# Designing a minibinder for a Chitinophagaceae response regulator

An arginine stands among methionines, isoleucines and a valine on one helical face of the target, a response regulator from Chitinophagaceae (possibly a single domain of it). Neighboring loops add an aspartate and a proline to the site. All structures here are computed, so every binding effect is a prediction rather than a measurement.

Target sequence: MAKFTDVLLVEDDPITIMVCDRIIKMSSFAERVKSCENGKVGIEYLSGLAADCSAPTIIFLDINMPVMNGWDFLEEFDKIKSRFKSLPRIYLLSSTVDPEDYKKAKKFTLVQDFISKPLSKEALQNIN

Starting binder, 81 residues: SSHRLLREGRPLLRFLRIVYAQVTRRYRRLVANGHGHHHDEDDEEDAGLTPEQRVERTRRRAEQIRSQYRALKSLVIDFAQ

A model of the two together, with the target as the first chain:
Amino acid sequence: MAKFTDVLLVEDDPITIMVCDRIIKMSSFAERVKSCENGKVGIEYLSGLAADCSAPTIIFLDINMPVMNGWDFLEEFDKIKSRFKSLPRIYLLSSTVDPEDYKKAKKFTLVQDFISKPLSKEALQNIN
Amino acid sequence: SSHRLLREGRPLLRFLRIVYAQVTRRYRRLVANGHGHHHDEDDEEDAGLTPEQRVERTRRRAEQIRSQYRALKSLVIDFAQ
Repeated sequence: MAKFTDVLLVEDDPITIMVCDRIIKMSSFAERVKSCENGKVGIEYLSGLAADCSAPTIIFLDINMPVMNGWDFLEEFDKIKSRFKSLPRIYLLSSTVDPEDYKKAKKFTLVQDFISKPLSKEALQNIN
Repeated sequence: SSHRLLREGRPLLRFLRIVYAQVTRRYRRLVANGHGHHHDEDDEEDAGLTPEQRVERTRRRAEQIRSQYRALKSLVIDFAQ
């Protein structure tokens, strides 16, 4: 039985999507993984969720994406989050650690932590 | 301790081979662009970019490739235990 029911991955790189999806499934972390190729597609998907108004429990969100980066995604999600009965826990994915990014992330209360890319089984095990 | 990946992980090994080939293809494209070779698709993506923006995109692509190789290594380690 997977730890979580629904996980959303917002990531523009198709290779990174394949690897993350594989790691999530092999770790029995989620029953369902939805992947969105950029922040705009991610916001459109969330805005289109229907009647029961439950957001995915976990969102993995890449910061550096074209079209709509992770920070832009967080701003847009704040505008729509009130429609959900349950809010997601958001983990930011980054290839490099930047102290200013940690400070910027603190203004978004749904952001739980940064996870260094690549996503690992150990990182998933630390999400309870 | 046995290497569970090699004994029971045939679908994982196929996945690793496919992804490794894709990452290696990206690496070869990056190297070719660094030697002055131009692909038509790279020229279209470069339209409107400053030289500084092209350098930064190349740096990000190199970092992505490094991260992807690290991810493949991590998958192997996770299943060698």

The binder meets the target with helices 1 and 3. Each candidate mutates the template, meaning the best binder so far, and is compared with it.

## 1. Ala71→Met

Ala71→Met is predicted to bind much worse. In the template, this helix 3 alanine rests against target Pro118, whereas the mutant has no reliable pose. A long side chain may not fit so close to the proline ring.

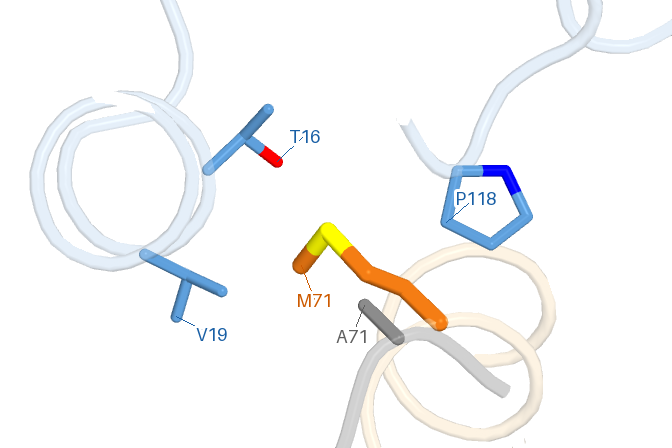
Ala71→Met near target Thr16, Val19 and Pro118, with the old side chain gray, the new one orange and target residues blue. Dashes in these pictures mark polar contacts in a single prediction; some don't hold up in repeat predictions, and the text doesn't count them.

## 2. Leu12→Ser/Phe15→Gly/Val23→Leu/Phe79→Ile

Leu12→Ser/Phe15→Gly/Val23→Leu/Phe79→Ile is predicted to bind far worse. Binder Leu12 and Phe79 originally cover target Met26, Phe15 meets target Met18 and Arg22, and Val23 touches target Ile15. The candidate cannot be placed with confidence. Serine and glycine strip hydrophobic surface from helix 1, a plausible cause, though no mutation is isolated.

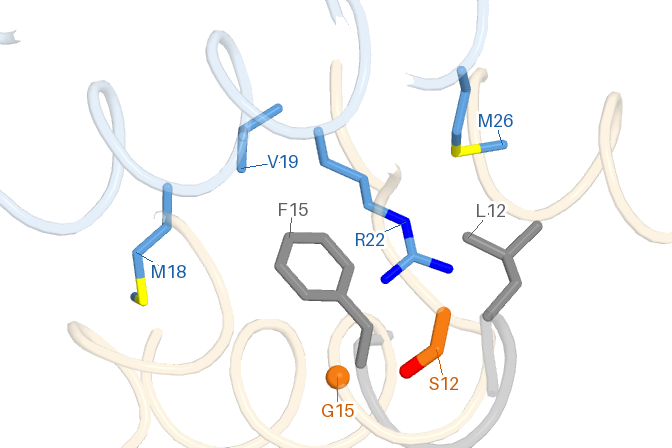
Phe15→Gly and Leu12→Ser laid onto the earlier pose, beside target Met18, Val19, Arg22 and Met26.

## 3. Phe15→Met/Val23→Ile/Arg26→Leu/Asp78→Thr

With Phe15→Met/Val23→Ile/Arg26→Leu/Asp78→Thr, predicted binding is about unchanged, and the template stays. Binder Met15 keeps target Met18 but not Arg22. Positions 23 and 26 leave target Ile15, and the salt bridge from 26 to target Asp13 disappears. In the shifted pose, binder Thr78 reaches target Met26 as well as Lys121, and binder Gln64 hydrogen-bonds to Asp13. Gains may offset losses.

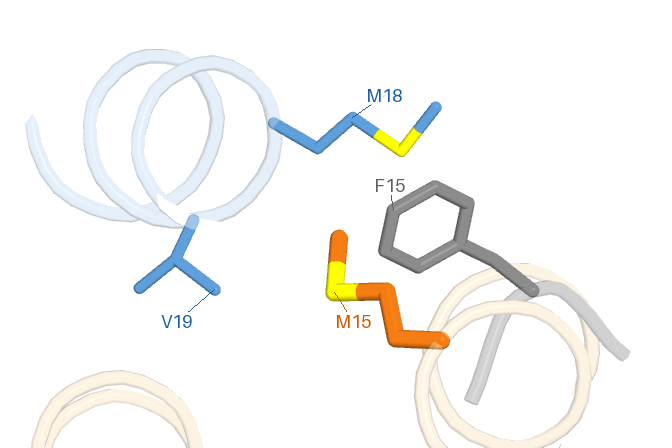
Phe15→Met near target Met18 and Val19, with the old binder laid onto the new pose.

## 4. Phe15→Tyr/Glu63→Ser/Gln64→Arg/Gln68→Phe

Predicted binding is much worse for Phe15→Tyr/Glu63→Ser/Gln64→Arg/Gln68→Phe. No dependable pose emerges. Phenylalanine cannot make binder Gln68's hydrogen bond to target Asp13, serine shortens the side chain facing target Ser95, and tyrosine brings a hydroxyl toward target Met18. Any of these could contribute.

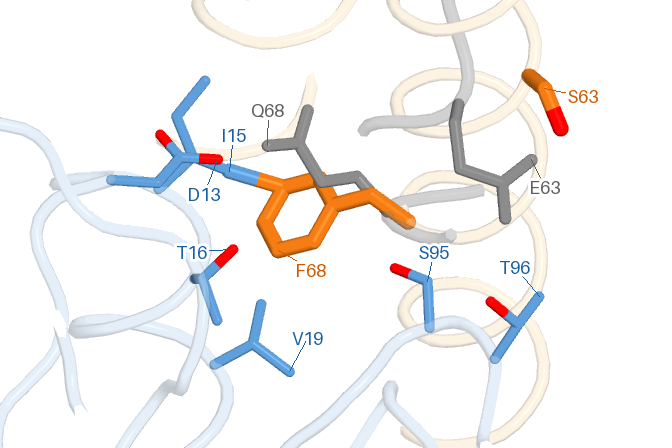
Gln68→Phe and Glu63→Ser with target Asp13, Ile15, Thr16, Val19, Ser95 and Thr96.

## 5. Val23→Phe

Val23→Phe is predicted to bind far worse. The helix 1 valine lies against target Ile15, and with phenylalanine the binder's placement becomes uncertain. An aromatic ring is perhaps too bulky here.

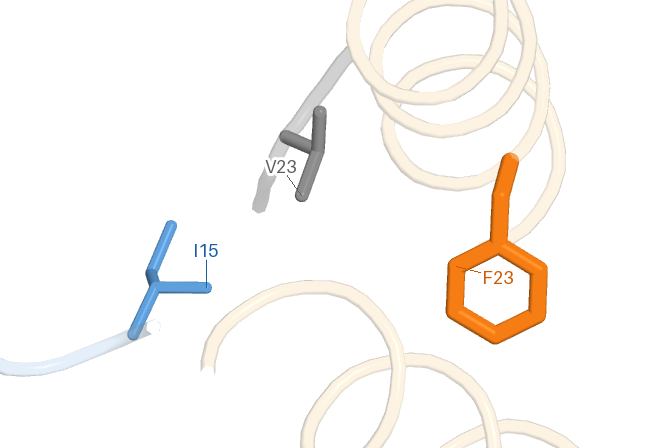
Val23→Phe laid onto the earlier pose, next to target Ile15.

## 6. Ser74→Ala

Ser74→Ala is also predicted to bind much worse. This helix 3 serine only grazes target Ser120, yet removing its hydroxyl leaves no trustworthy pose. The contacts do not explain so large an effect.

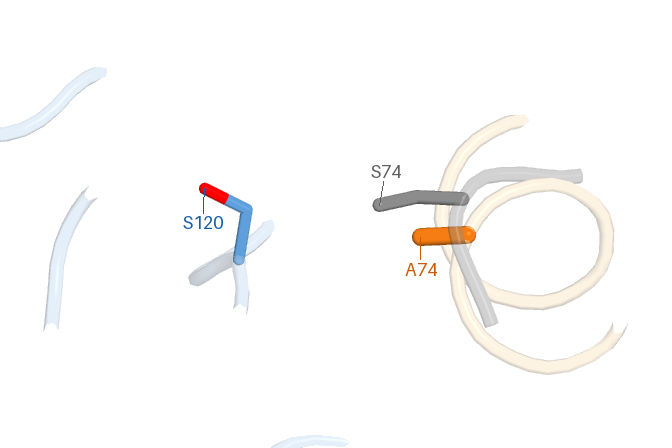
Ser74→Ala beside target Ser120.

## 7. Pro11→Asn/Gln22→Glu/Glu63→Gln/Ala71→Leu

The candidate with Pro11→Asn/Gln22→Glu/Glu63→Gln/Ala71→Leu is predicted to bind far worse. Its pose is unresolved. The mutations put a charge where binder Gln22 meets target Ile15, remove one near target Ser95, and add bulk against target Pro118. The last echoes candidate 1, but cannot be singled out here.

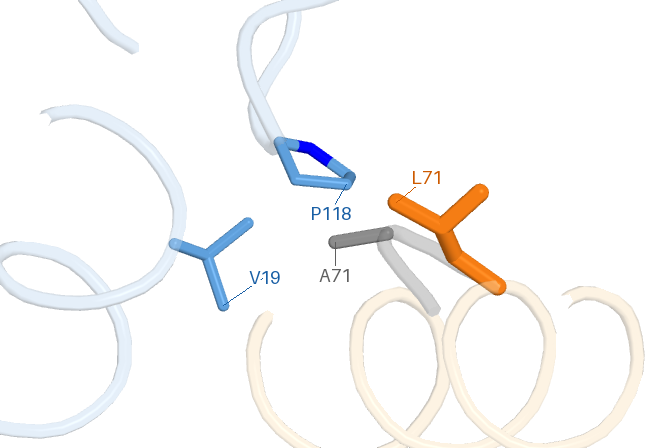
Ala71→Leu near target Val19 and Pro118.

## 8. Pro11→Gln/Phe15→Leu

Pro11→Gln/Phe15→Leu is predicted to bind worse. In helix 1 of the template, Pro11 brushes target Arg22, while Phe15 lies across that arginine and target Met18. The mutant lacks a convincing pose. Leucine offers less surface than the ring, though the glutamine could equally be responsible.

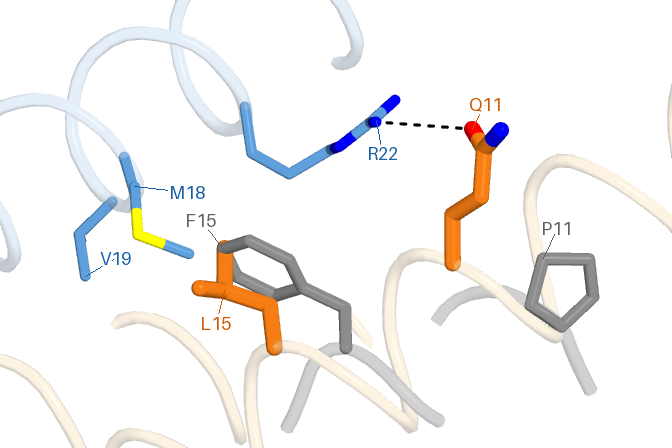
Phe15→Leu and Pro11→Gln with target Met18, Val19 and Arg22.

## 9. Ala71→Leu

On its own, Ala71→Leu is predicted to bind much worse. Again no reliable pose replaces the alanine's contact with target Pro118. Methionine and leucine both suit hydrophobic surfaces, so their shared result suggests a lack of room.

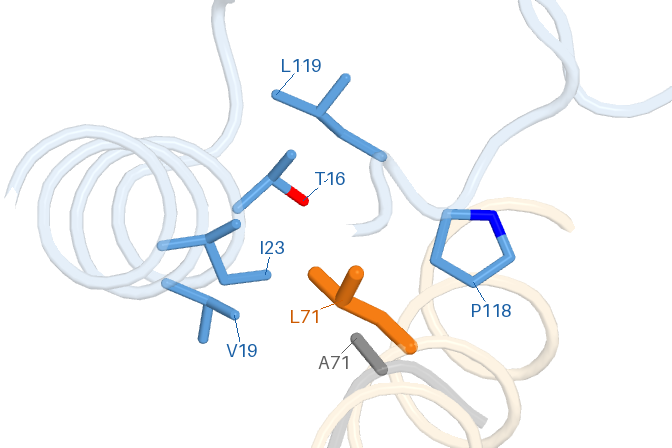
Ala71→Leu amid target Thr16, Val19, Ile23, Pro118 and Leu119.

## 10. Glu63→Gly

Glu63→Gly is predicted to bind worse. The glutamate leans on target Ser95, and the mutant has no well-defined pose. Glycine removes that side chain and may also loosen helix 3.

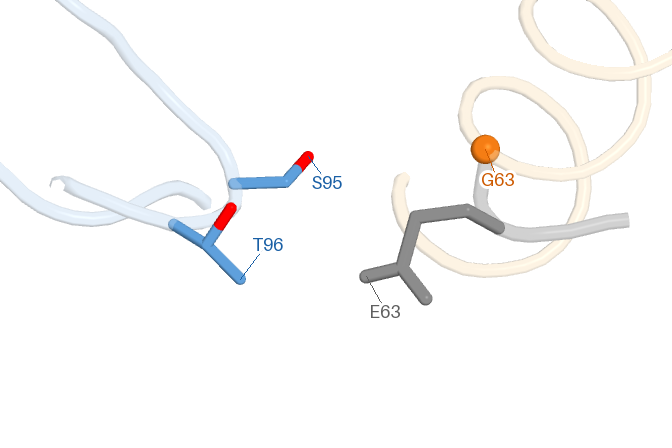
Glu63→Gly near target Ser95 and Thr96.

## 11. Ser67→Gly

For Ser67→Gly, the prediction is far worse binding. The helix 3 serine makes only glancing contact with target Lys117 and Pro118, which hardly accounts for the loss of a credible pose. Added backbone flexibility might matter in this template.

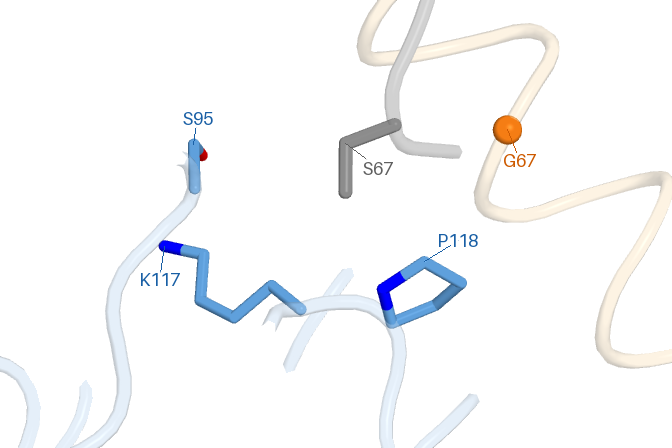
Ser67→Gly with target Ser95, Lys117 and Pro118.

## 12. Pro11→Ala/Val23→Ile

Pro11→Ala/Val23→Ile is predicted to bind much better and becomes the template. The contacts say little about why: binder position 11 still skims target Arg22, and position 23 still rests on target Ile15. Alanine may regularize helix 1 by restoring the backbone NH that proline lacks, and isoleucine adds a little hydrophobic surface. Neither is tested alone, and Val23→Ile also appears in candidate 3 without a net gain.

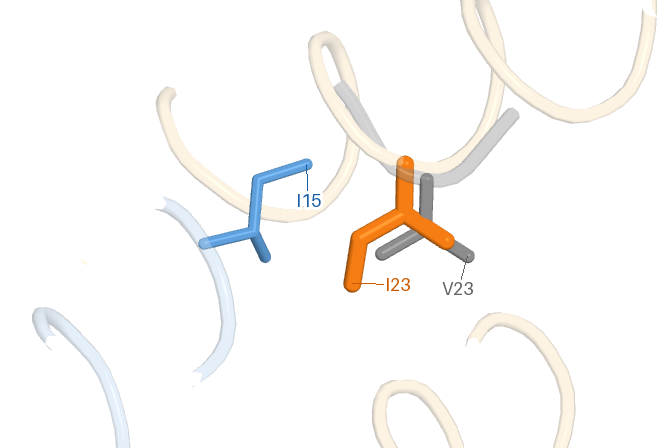
Val23→Ile against target Ile15.

## 13. Glu63→Arg/Gln64→Glu/Ser67→Gly/Tyr69→Met

Glu63→Arg/Gln64→Glu/Ser67→Gly/Tyr69→Met is predicted to bind better, and all four helix 3 mutations carry forward. Where Gln64 merely brushed target Asp13, Glu64 forms a salt bridge with target Lys117 and a hydrogen bond to target Ser95. Binder Met69 reaches target Val19, unlike the tyrosine, while Arg63 has no lasting contact.

As the pose moves, binder Arg61 pairs with target Asp12, and binder Gln68 releases target Asp13 and Ile15. The new charge pairs may help, but credit belongs to the set. It includes the glycine from candidate 11, so context appears to matter.

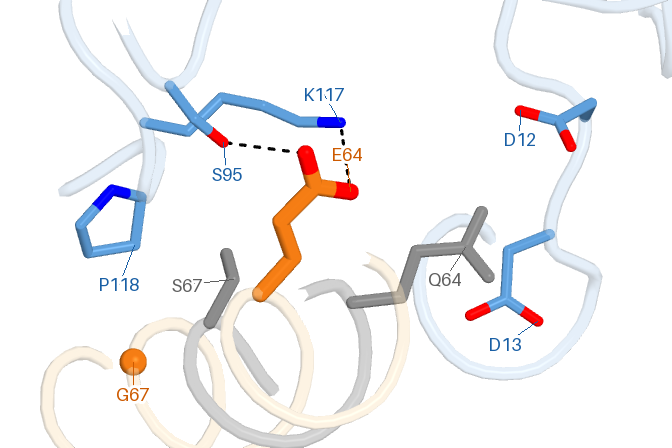
Gln64→Glu and Ser67→Gly with target Asp12, Asp13, Ser95, Lys117 and Pro118.

## 14. Phe79→His

Phe79→His is predicted to bind better and gives the new template. Both rings sit on target Met26, but the pose shifts. Binder Leu5 joins them at that methionine, and binder Glu8 forms a salt bridge with target Arg22. Binder Phe15 leaves the arginine, and Glu64 no longer holds a steady contact. The smaller, more polar ring may let helix 1 settle differently.

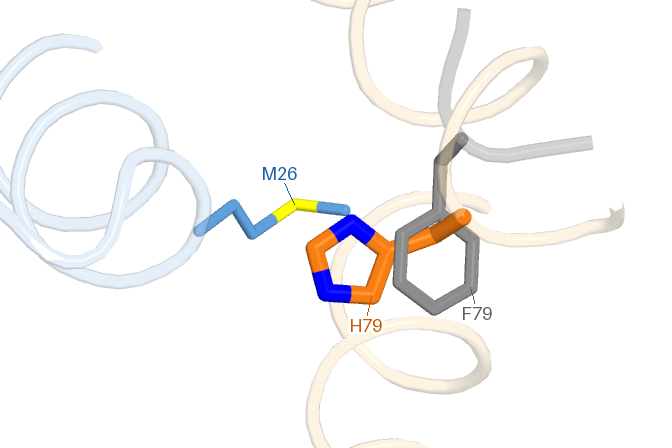
Phe79→His against target Met26.

## 15. Glu8→Gln/Glu64→Phe/Leu75→Asn/His79→Gln

Glu8→Gln/Glu64→Phe/Leu75→Asn/His79→Gln is predicted to bind far worse, and the template is kept. Binder Gln8 gives up the salt bridge to target Arg22. Asn75 loses the leucine's hold on target Ile23, Met26 and Lys121, and Gln79 leaves Met26. Binder Phe64 gains target Thr16, Val19 and Lys117, apparently too little to compensate. The altered pose also brings binder Glu45 near the like-charged target Asp13.

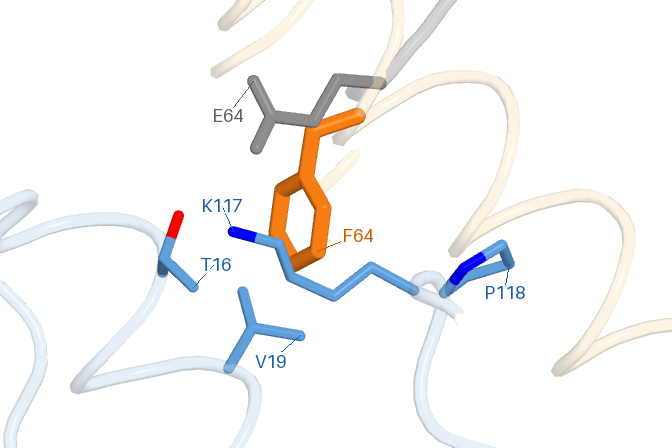
Glu64→Phe with target Thr16, Val19, Lys117 and Pro118.

## 16. Gly9→Ser/Arg61→Lys/Glu64→Asp/Ile65→Val

Gly9→Ser/Arg61→Lys/Glu64→Asp/Ile65→Val is predicted to bind worse and is not carried forward. Binder Lys61 drops the arginine's salt bridge to target Asp13, and Val65 no longer reaches target Ile15. Binder Ser9 presses on target Arg22 and Met26, possibly displacing binder Glu8 and Leu5, whose packing there is lost. Even conservative swaps can sacrifice reach.

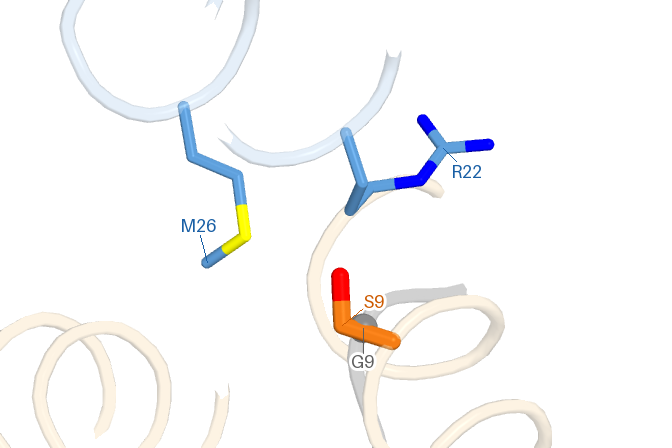
Gly9→Ser near target Arg22 and Met26.

## 17. Leu6→Pro/Val19→Ala/Gln68→Leu/His79→Met

Predicted binding is worse with Leu6→Pro/Val19→Ala/Gln68→Leu/His79→Met. Binder Leu68 trades a hydrogen bond to target Thr16 for packing on target Ile15 and Pro118. Binder Ala19 loses Ile15, and Met79 loses target Met26. Proline may distort the start of helix 1, where binder Leu5 and Glu8 also lose their partners as the pose shifts.

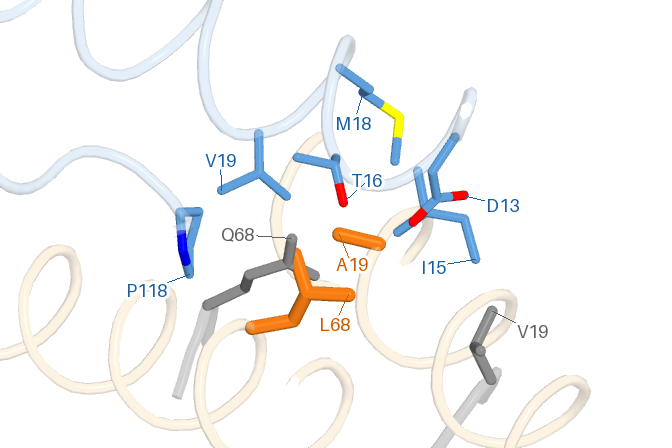
Gln68→Leu and Val19→Ala with target Asp13, Ile15, Thr16, Met18, Val19 and Pro118.

## What this target wants from a binder

The best design is candidate 14, which carries Pro11→Ala/Val23→Ile/Glu63→Arg/Gln64→Glu/Ser67→Gly/Tyr69→Met/Phe79→His. It is predicted to bind far better than the start, with a confidently modeled interface.

Final sequence: SSHRLLREGRALLRFLRIVYAQITRRYRRLVANGHGHHHDEDDEEDAGLTPEQRVERTRRRAREIRGQMRALKSLVIDHAQ

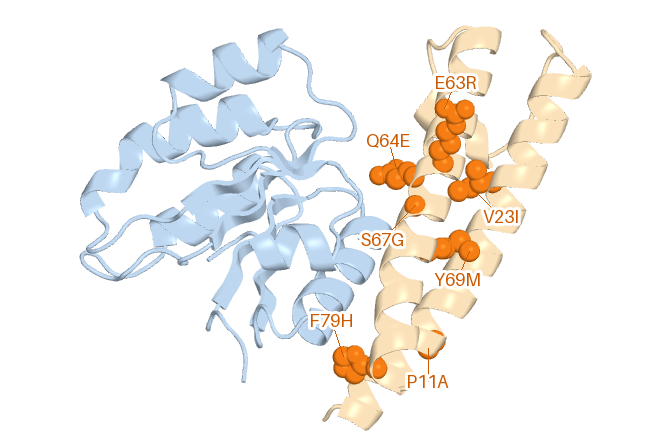
The final complex, with the target pale blue, the binder pale orange and side chains that differ from the start as orange spheres.

The predictions favor hydrophobic cover along the target helix. Binder Leu12, Phe15, Leu16, Val19 and Ile65 share the patch formed by target Ile15, Met18 and Val19. Binder Leu5, Leu75 and the His79 ring surround target Met26, with Leu75 also reaching target Ile23.

They also favor matched polar partners: binder Glu8 for target Arg22, Arg61 for target Asp13, Asp78 for target Lys121, and Gln68 for target Thr16. These roles come largely from the modeled contacts, since none is tested alone.

In the starting design, the predictions argue against large side chains at binder position 71 and phenylalanine at 23. With less certainty, because the mutations come in groups, they disfavor proline in helix 1, a polar residue at 75, shorter side chains at 61 and 65, and giving up the charge at 8 or the ring at 79.